# Mutations in a minibinder against an NYN domain-containing protein

The target was an NYN domain-containing protein from Candidatus Nomurabacteria.

Target sequence: MSSSVDQIKSRIMPTNTIAYIDASNLKFGIEQSGWNLDYKSFRSWLRDKFGVSRVILFMGLIPDNSDLYNFLQSIGYAISFKPTITSKEGKTKGNVDGELILAIAKDFYENKLESAVLVAGDGDYHCIVEFLKEKNVPVKIVSPNRKYLSLLLKRTNVPIIILDEFIESLRQK

Starting binder sequence: QSEIEREEQRLQRERRLEEFLRQVAEVMRLMRSNGPNPSGDRELMRALIAFAARRIRRFERAQ

Computed backbone of the complex, before any changes:
């Protein structure tokens, strides 16, 4: 087999696609559209649509919520916790965009990332999308909501999928 | 009592900050060692520095 055929094949059919999810952005975006996400259906949808091999949910650690975390893990999510909730006022402190961006960059440099799916609409992620483009890593955006999708993410010109278009298959029944 | 809980929270915040900064430093090292610095790398580096600065300011205010 020639190396050129193998090279073309790997560009067309990536074998290690990882989804990175900003959990608060996803929850907020779905709630703003007036529905609730079935996380089991969403996990299957990500596999079917993108062939993801790993799905990482980035969220702040909330004490006494282990049943939720165990459930999410049992249906196929890896969870990356931000160990930051030290205050009871912790509303706006739960931003995980730094941790998510670092995880993508680290996975890239450790040669674990062949293709990425970013589940977020926040413009703070444009920098990691542009980074992946310059590194020739395919990247797609799954926006939780059309209305709250940042112009910065649109301007990256990577494929964008809007979850509002899939409500019937992804909503809790 | 309450004083012990506050000190434990301070130590936990410090450990989290240290881990975040360590990860930032490692990614920035990898960027520098992997050749040229195209515009996407510069934007990501600037974003990481801004995230680090915000975390440091948040930590200092919580003291």
């Amino acid at each position: 087999m020639s190396s050129s055929v193998d090279q073309i094949k790997s560009r067309i059919m990536p074998t290690n696609t990882i989804a990175y999810i900003d959990a608060s952005n996803l929850k907020f975006g779905i709630e703003q559209s007036g529905w609730n996400l079935d996380y089991k259906s969403f996990r299957s949808w990500l596999r079917d649509k993108f062939g993801v091999s790993r799905v990482i949910l980035f969220m702040g650690l909330i004490p006494d919520n282990s049943d939720l975390y165990n459930f999410l893990q049992s249906i196929g999510y890896a969870i990356s916790f931000k160990p930051t909730i030290t205050s009871k006022e912790g509303k706006t402190k739960g931003n995980v965009d730094g941790e998510l961006i670092l995880a993508i960059a680290k996975d890239f440099y450790e040669n674990k990332l062949e293709s990425a799916v970013l589940v977020a609409g926040d413009g703070d992620y444009h920098c990691i999308v542009e980074f992946l483009k310059e590194k020739n890593v395919p990247v797609k955006i799954v926006s939780p909501n059309r209305k709250y999708l940042s112009l910065l993410l649109k301007r990256t010109n990577v494929p964008i999928i809007i979850l509002d278009e899939f409500i019937e298959s992804l909503r809790q029944k | 009592q309450s004083e012990i809980e506050r000190e434990e929270q301070r130590l936990q915040r410090e450990r989290r900050l240290e881990e975040f900064l360590r990860q930032v430093a490692e990614v920035m090292r990898l960027m520098r060692s992997n050749g040229p610095n195209p515009s996407g790398d510069r934007e990501l580096m600037r974003a990481l520095i801004a995230f680090a600065a915000r975390r440091i300011r948040r930590f200092e205010r919580a003291q």

All structures and binding outcomes described here were computed, not measured.

## 1. Val27 to Met and Asp41 to Leu

Mutating the binder's Val27 to Met and Asp41 to Leu was predicted to diminish binding. In helix 1, Met27 reached beyond target Leu102 to Ala105, Lys106 and Tyr109. In helix 2, Leu41 still lay against target Phe131 but gave up a salt bridge to Lys135. Binder Ser39 also lost its hydrogen bond to target Glu134, so polar losses may have outweighed the added packing.

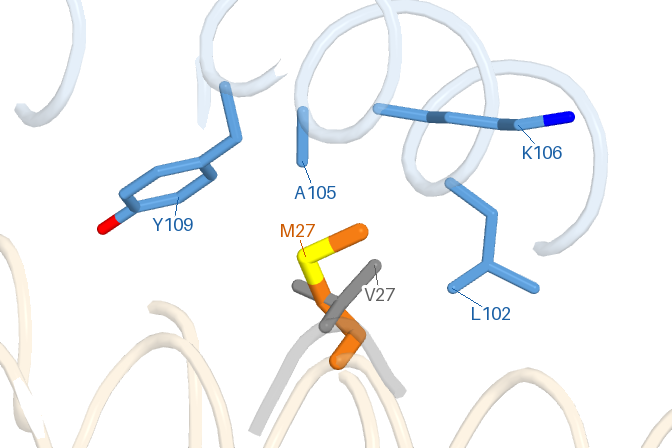
Binder Val27 to Met beside target Leu102, Ala105, Lys106 and Tyr109, with the old side chain gray, the new one orange and target residues blue. Here and below, any dashes link polar atoms that lie close in one sampled model; only those that persist from model to model count as bonds in the text.

## 2. Gln23 to Ser and Leu48 to Gln

Binder Gln23 to Ser with Leu48 to Gln was predicted to be very harmful, and no reliable binding arrangement emerged. Gln23 had only grazed target Leu102, whereas Leu48, in helix 2, had rested against it. A polar amide at that hydrophobic contact was the likelier cause.

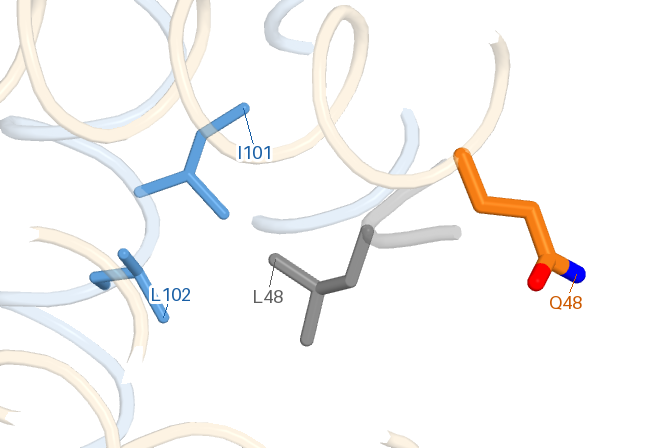
Binder Leu48 to Gln, overlaid on the parent's pose, with target Ile101 and Leu102.

## 3. Arg13 to Asn and Asp41 to Ser

A boost in binding was predicted for binder Arg13 to Asn with Asp41 to Ser. Asn13, in helix 1, brushed target Thr84, where Arg had made no stable contact. Ser41 gave up the bridge to target Lys135 but removed a negative charge beside Glu134, and binder Glu43 gained a hydrogen bond to target His126. Reduced repulsion may have helped, although Leu41 had also removed that charge without a net gain. This variant became the parent sequence.

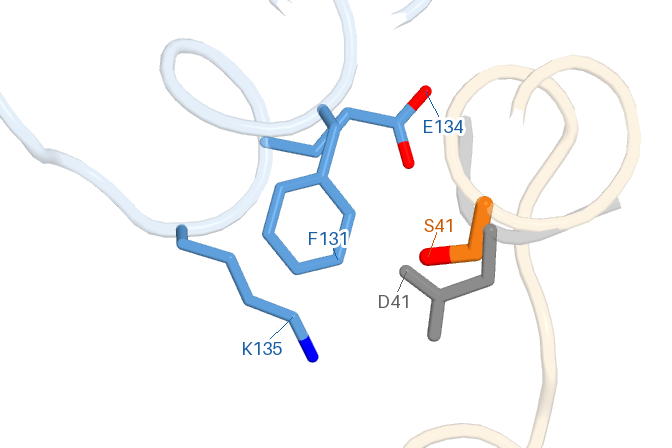
Binder Asp41 to Ser with target Phe131, Glu134 and Lys135.

## 4. Phe20 to Tyr and Leu48 to Gln

Changing binder Phe20 to Tyr and Leu48 to Gln was predicted to diminish binding sharply. The binder could no longer be placed with confidence. Phe20, in helix 1, had covered target Gly98, Glu99 and Leu102, where an added hydroxyl might fit poorly. However, Gln48 was shared with trial 2 and could have explained both results.

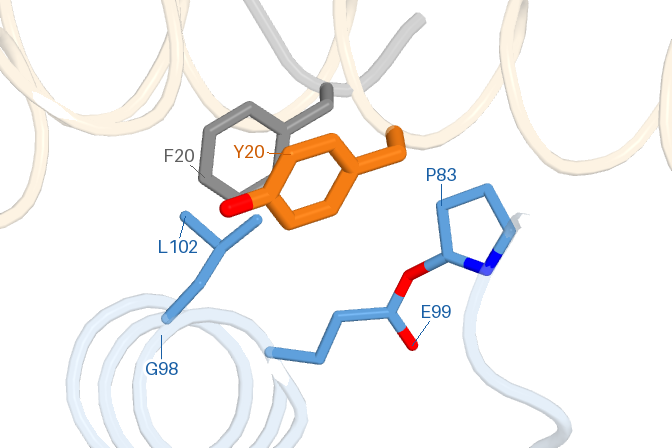
Binder Phe20 to Tyr with target Pro83, Gly98, Glu99 and Leu102.

## 5. Gln23 to Ile and Met31 to Phe

In binder helix 1, Gln23 to Ile and Met31 to Phe were together predicted to be very harmful, leaving the complex uncertain. In the parent sequence, Gln23 touched target Leu102, and Met31 contacted Tyr109 and Phe131. A rigid ring may have fitted those aromatic residues less well than flexible Met, but neither mutation was tested alone.

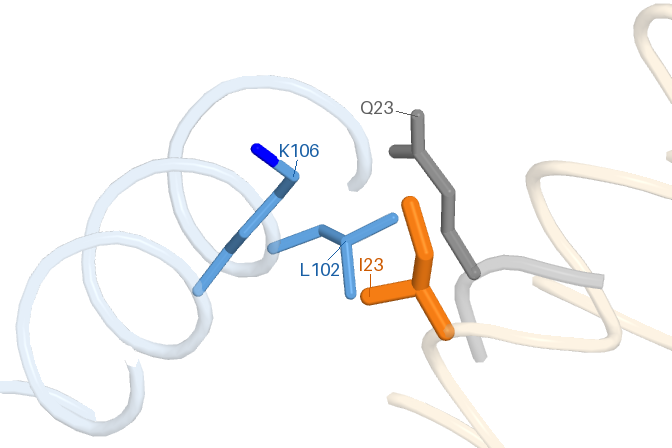
Binder Gln23 to Ile with target Leu102 and Lys106.

## 6. Leu30 to Trp and Arg58 to Gln

Binder Leu30 to Trp with Arg58 to Gln was predicted to be harmless but brought no gain, so the parent sequence stood. Trp30, in helix 1, spread from target Tyr109 onto Lys106 and Glu110. Gln58, in helix 2, loosened the contact with target Ile85, and binder Glu26 came near the like-charged target Glu110. These effects may have cancelled.

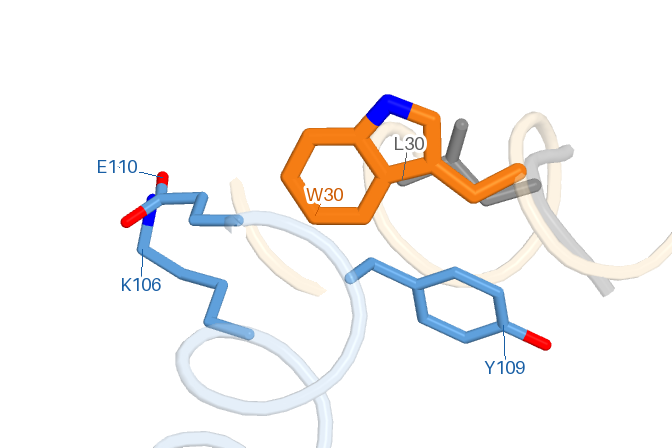
Binder Leu30 to Trp with target Lys106, Tyr109 and Glu110.

## 7. Leu48 to His and Phe51 to Leu

For binder Leu48 to His with Phe51 to Leu, binding was predicted to diminish greatly, and no dependable pose was found. Leu48 had met target Leu102, while Phe51, a helical turn away, had covered Asp97, Gly98 and Ile101. Every polar replacement of Leu48 had now accompanied a large loss, suggesting a need for a hydrophobic side chain there.

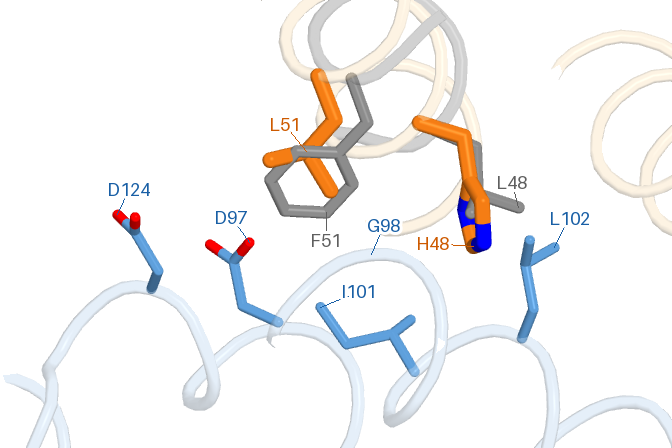
Binder Leu48 to His and Phe51 to Leu with target Asp97, Gly98, Ile101, Leu102 and Asp124.

## 8. Arg16 to Asn and Pro38 to Gly

Binder Arg16 to Asn and Pro38 to Gly were jointly predicted to boost binding greatly. Asn16, in helix 1, stayed against target Pro83 and added a hydrogen bond to the Thr84 backbone. In the binder's loop, Gly38 supplied a backbone hydrogen bond to target Glu134, plausibly because Gly has the amide hydrogen that Pro lacks. Binder Ser41 also bonded to Glu134, and Asn13 to the target Thr86 backbone, although the bond from Glu43 to target His126 was lost. Both mutations entered the parent sequence.

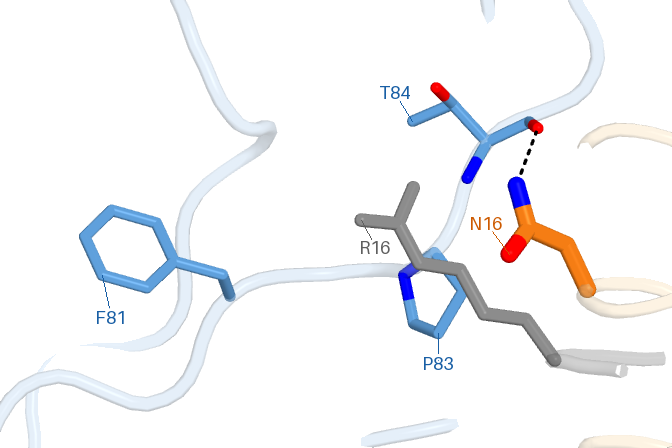
Binder Arg16 to Asn with target Phe81, Pro83 and Thr84.

## 9. Gln9 to Lys and Glu43 to Arg

Predicted binding was essentially unchanged by binder Gln9 to Lys with Glu43 to Arg, and neither was kept. Lys9, in helix 1, met target Thr86 as Gln had. Arg43, in helix 2, settled closer against target His126 and Cys127 but formed no salt bridge, which may explain why reversing the charge mattered little.

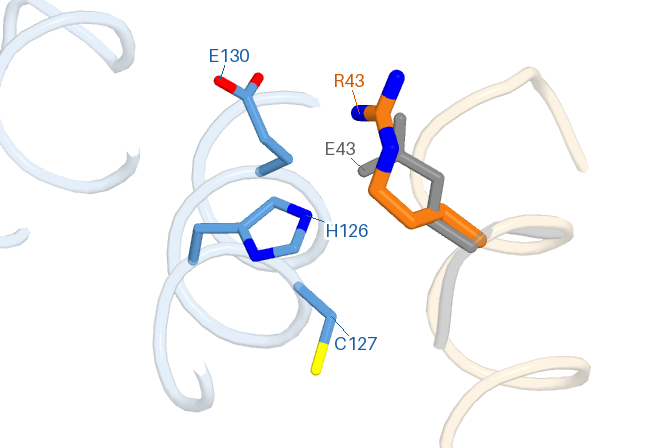
Binder Glu43 to Arg with target His126, Cys127 and Glu130.

## 10. Leu17 to Pro and Leu30 to Met

The pairing of binder Leu17 to Pro with Leu30 to Met was predicted to be harmful. Met30 preserved the contact with target Tyr109, and neither residue at position 17 engaged the target steadily. Yet the binder shifted: its N-terminus met target Leu61, Tyr69 and Phe81, while Gln9 and Asn13 left the target loop around Thr86. Proline probably distorted helix 1.

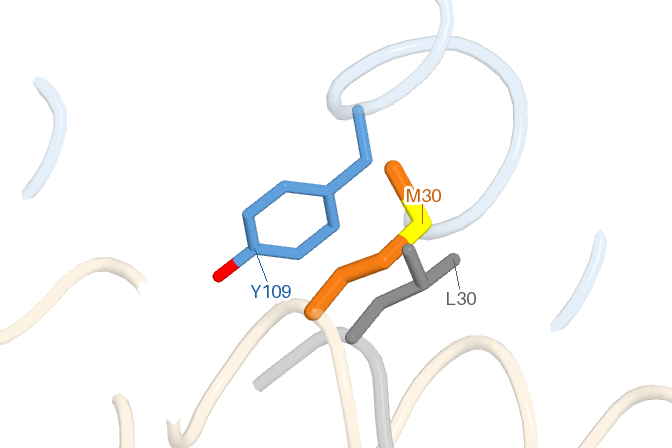
Binder Leu30 to Met with target Tyr109.

## 11. Gly38 to Asp and Ser41 to Ala

Mutating binder Gly38 to Asp and Ser41 to Ala was predicted to diminish binding. Both positions lost their hydrogen bonds to target Glu134. Asp38 formed a salt bridge with target Lys135 but put a negative charge beside Glu134, and Ala41 had no hydroxyl to offer. A further bridge, from binder Glu26 to target Lys106, apparently did not compensate.

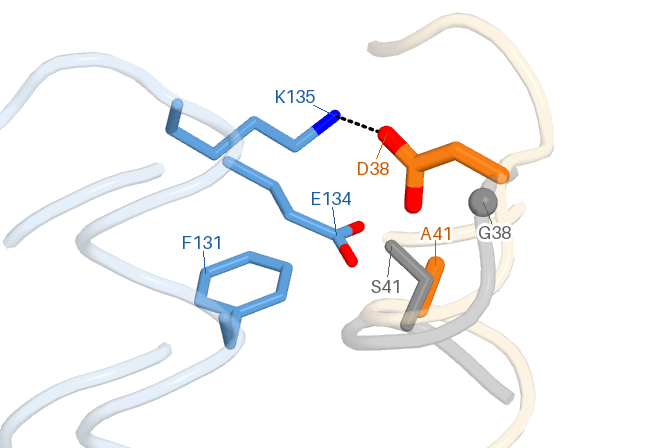
Binder Gly38 to Asp and Ser41 to Ala with target Phe131, Glu134 and Lys135.

## 12. Asn13 to Asp and Gln23 to Lys

Binder Asn13 to Asp with Gln23 to Lys was predicted to be harmless, though no better than the parent sequence, which was retained. Lys23, like Gln, only skimmed target Leu102. Asp13 withdrew from target Ile85 and Thr86, and binder Asn16 lost its bond to target Thr84. The contacts did not explain why these losses cost so little.

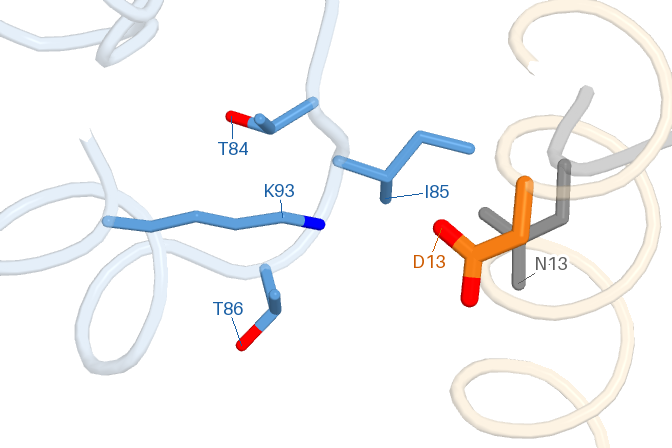
Binder Asn13 to Asp with target Thr84, Ile85, Thr86 and Lys93.

## 13. Asn34 to Arg and Arg55 to Glu

Together, binder Asn34 to Arg and Arg55 to Glu were predicted to boost binding. Arg34, in the loop, stayed against target Tyr109 and added a hydrogen bond to its backbone. Glu55, in helix 2, formed a salt bridge with target Lys82 in place of Arg's bridge to Glu99, now a like-charged neighbor. Binder Pro36 and Arg58 gained bonds to target Lys135 and Thr92, respectively, while Asn16 lost its bond to Thr84. The new bonds plausibly outweighed the costs, and the pair joined the parent sequence.

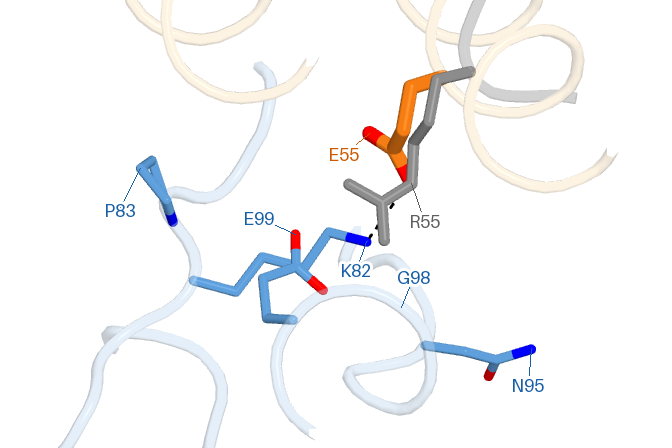
Binder Arg55 to Glu with target Lys82, Pro83, Asn95, Gly98 and Glu99.

## 14. Phe20 to Asn and Phe51 to Lys

Binding was predicted to diminish with binder Phe20 to Asn and Phe51 to Lys. The small, polar Asn20 left target Gly98 and only grazed Glu99 and Leu102. Lys51 also left Gly98, but kept contact with target Ile101 and formed a salt bridge with Asp97. Lost aromatic packing was the probable cost.

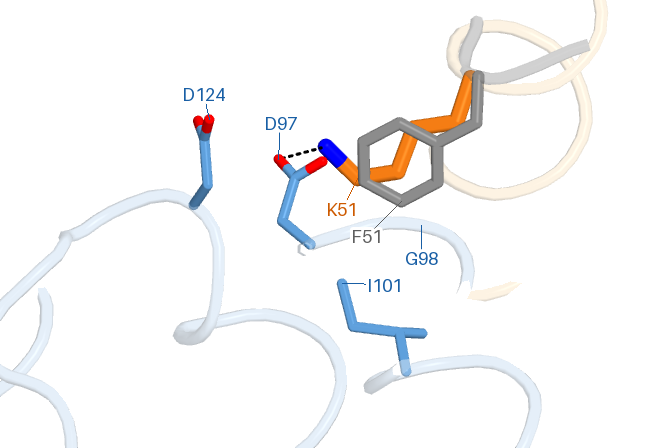
Binder Phe51 to Lys with target Asp97, Gly98, Ile101 and Asp124.

## 15. Ala47 to Ser and Phe59 to Met

In binder helix 2, Ala47 to Ser with Phe59 to Met was predicted to be harmful. Ser47 still met target Cys127, but Met59 lost the light contact Phe had made with Ile85. Binder Gln9 and Asn13 released target Thr86, and Arg58 lost its bond to Thr92. Phe59 may therefore have helped position the binder against this target loop.

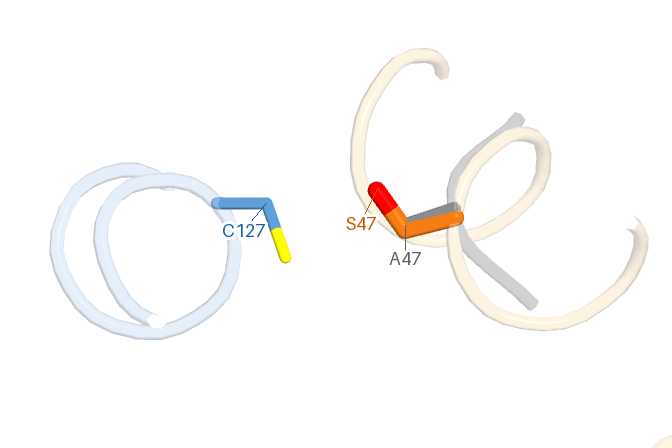
Binder Ala47 to Ser with target Cys127.

## 16. Met31 to Leu and Phe51 to Lys

Binder Met31 to Leu with Phe51 to Lys was predicted to be harmless but no improvement, and was not adopted. Leu31 preserved contact with target Tyr109 and Phe131, and Lys51 again bridged to Asp97, although binder Pro36 lost its bond to target Lys135. The tolerance of Lys51 here pointed to Phe20 to Asn as the main liability in trial 14.

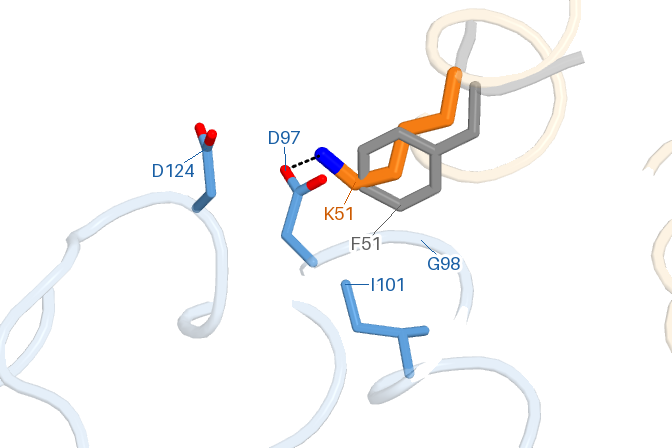
Binder Phe51 to Lys with target Asp97, Gly98, Ile101 and Asp124.

## 17. Ser39 to Pro and Ala47 to Ser

Little change in binding was predicted for binder Ser39 to Pro with Ala47 to Ser, so the parent sequence remained. Pro39 sat at the start of helix 2, where proline is often tolerated, and brushed target Glu134 as Ser had. Ser47 again lay against target Cys127, suggesting that Phe59 to Met drove the loss in trial 15.

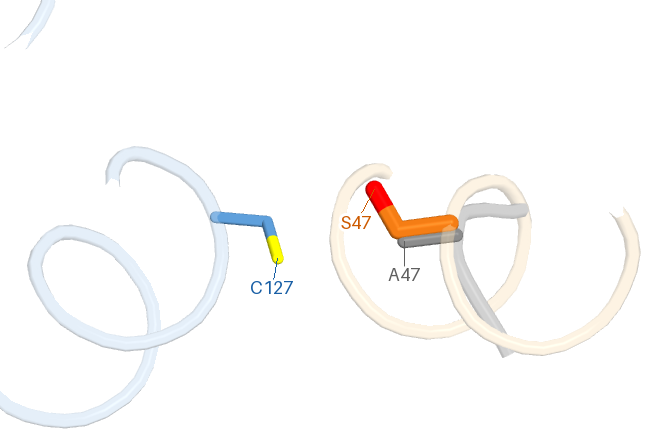
Binder Ala47 to Ser with target Cys127.

## Final design and target preferences

The best design came from trial 13 and carried Arg13 to Asn, Arg16 to Asn, Asn34 to Arg, Pro38 to Gly, Asp41 to Ser and Arg55 to Glu. Its interface was modelled with confidence, and it was predicted to bind far better than the starting design.

Final binder sequence: QSEIEREEQRLQNERNLEEFLRQVAEVMRLMRSRGPNGSGSRELMRALIAFAAREIRRFERAQ

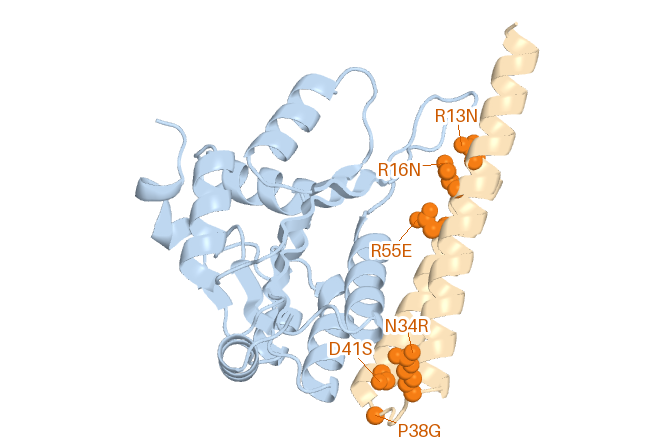
The final complex, with the target pale blue, the binder pale orange and side chains that differ from the start shown as orange spheres.

The predictions favored a hydrophobic center, with binder Phe20, Val24, Val27 and Leu48 against target Leu102, Leu44 against Ile128 and Phe131, and Met or Leu at position 31 between Tyr109 and Phe131. Binder position 51 accepted Phe or Lys, both of which contacted target Asp97 and Ile101.

Around that center, they favored polar partners. Binder Gly38, Gly40 and Ser41 donated hydrogen bonds to target Glu134, Arg34 bonded to the Tyr109 backbone, and Glu55 paired with Lys82. Asn at binder positions 13 and 16 suited the target loop from Pro83 to Thr86, although the bonds there appeared dispensable.

Because mutations came in pairs, the liabilities were inferred. The predictions argued against polar residues at binder positions 20 and 48, a rigid ring at 31, proline within helix 1, replacing Phe59 with Met, and trading the hydrogen bonds to target Glu134 for a nearby negative charge.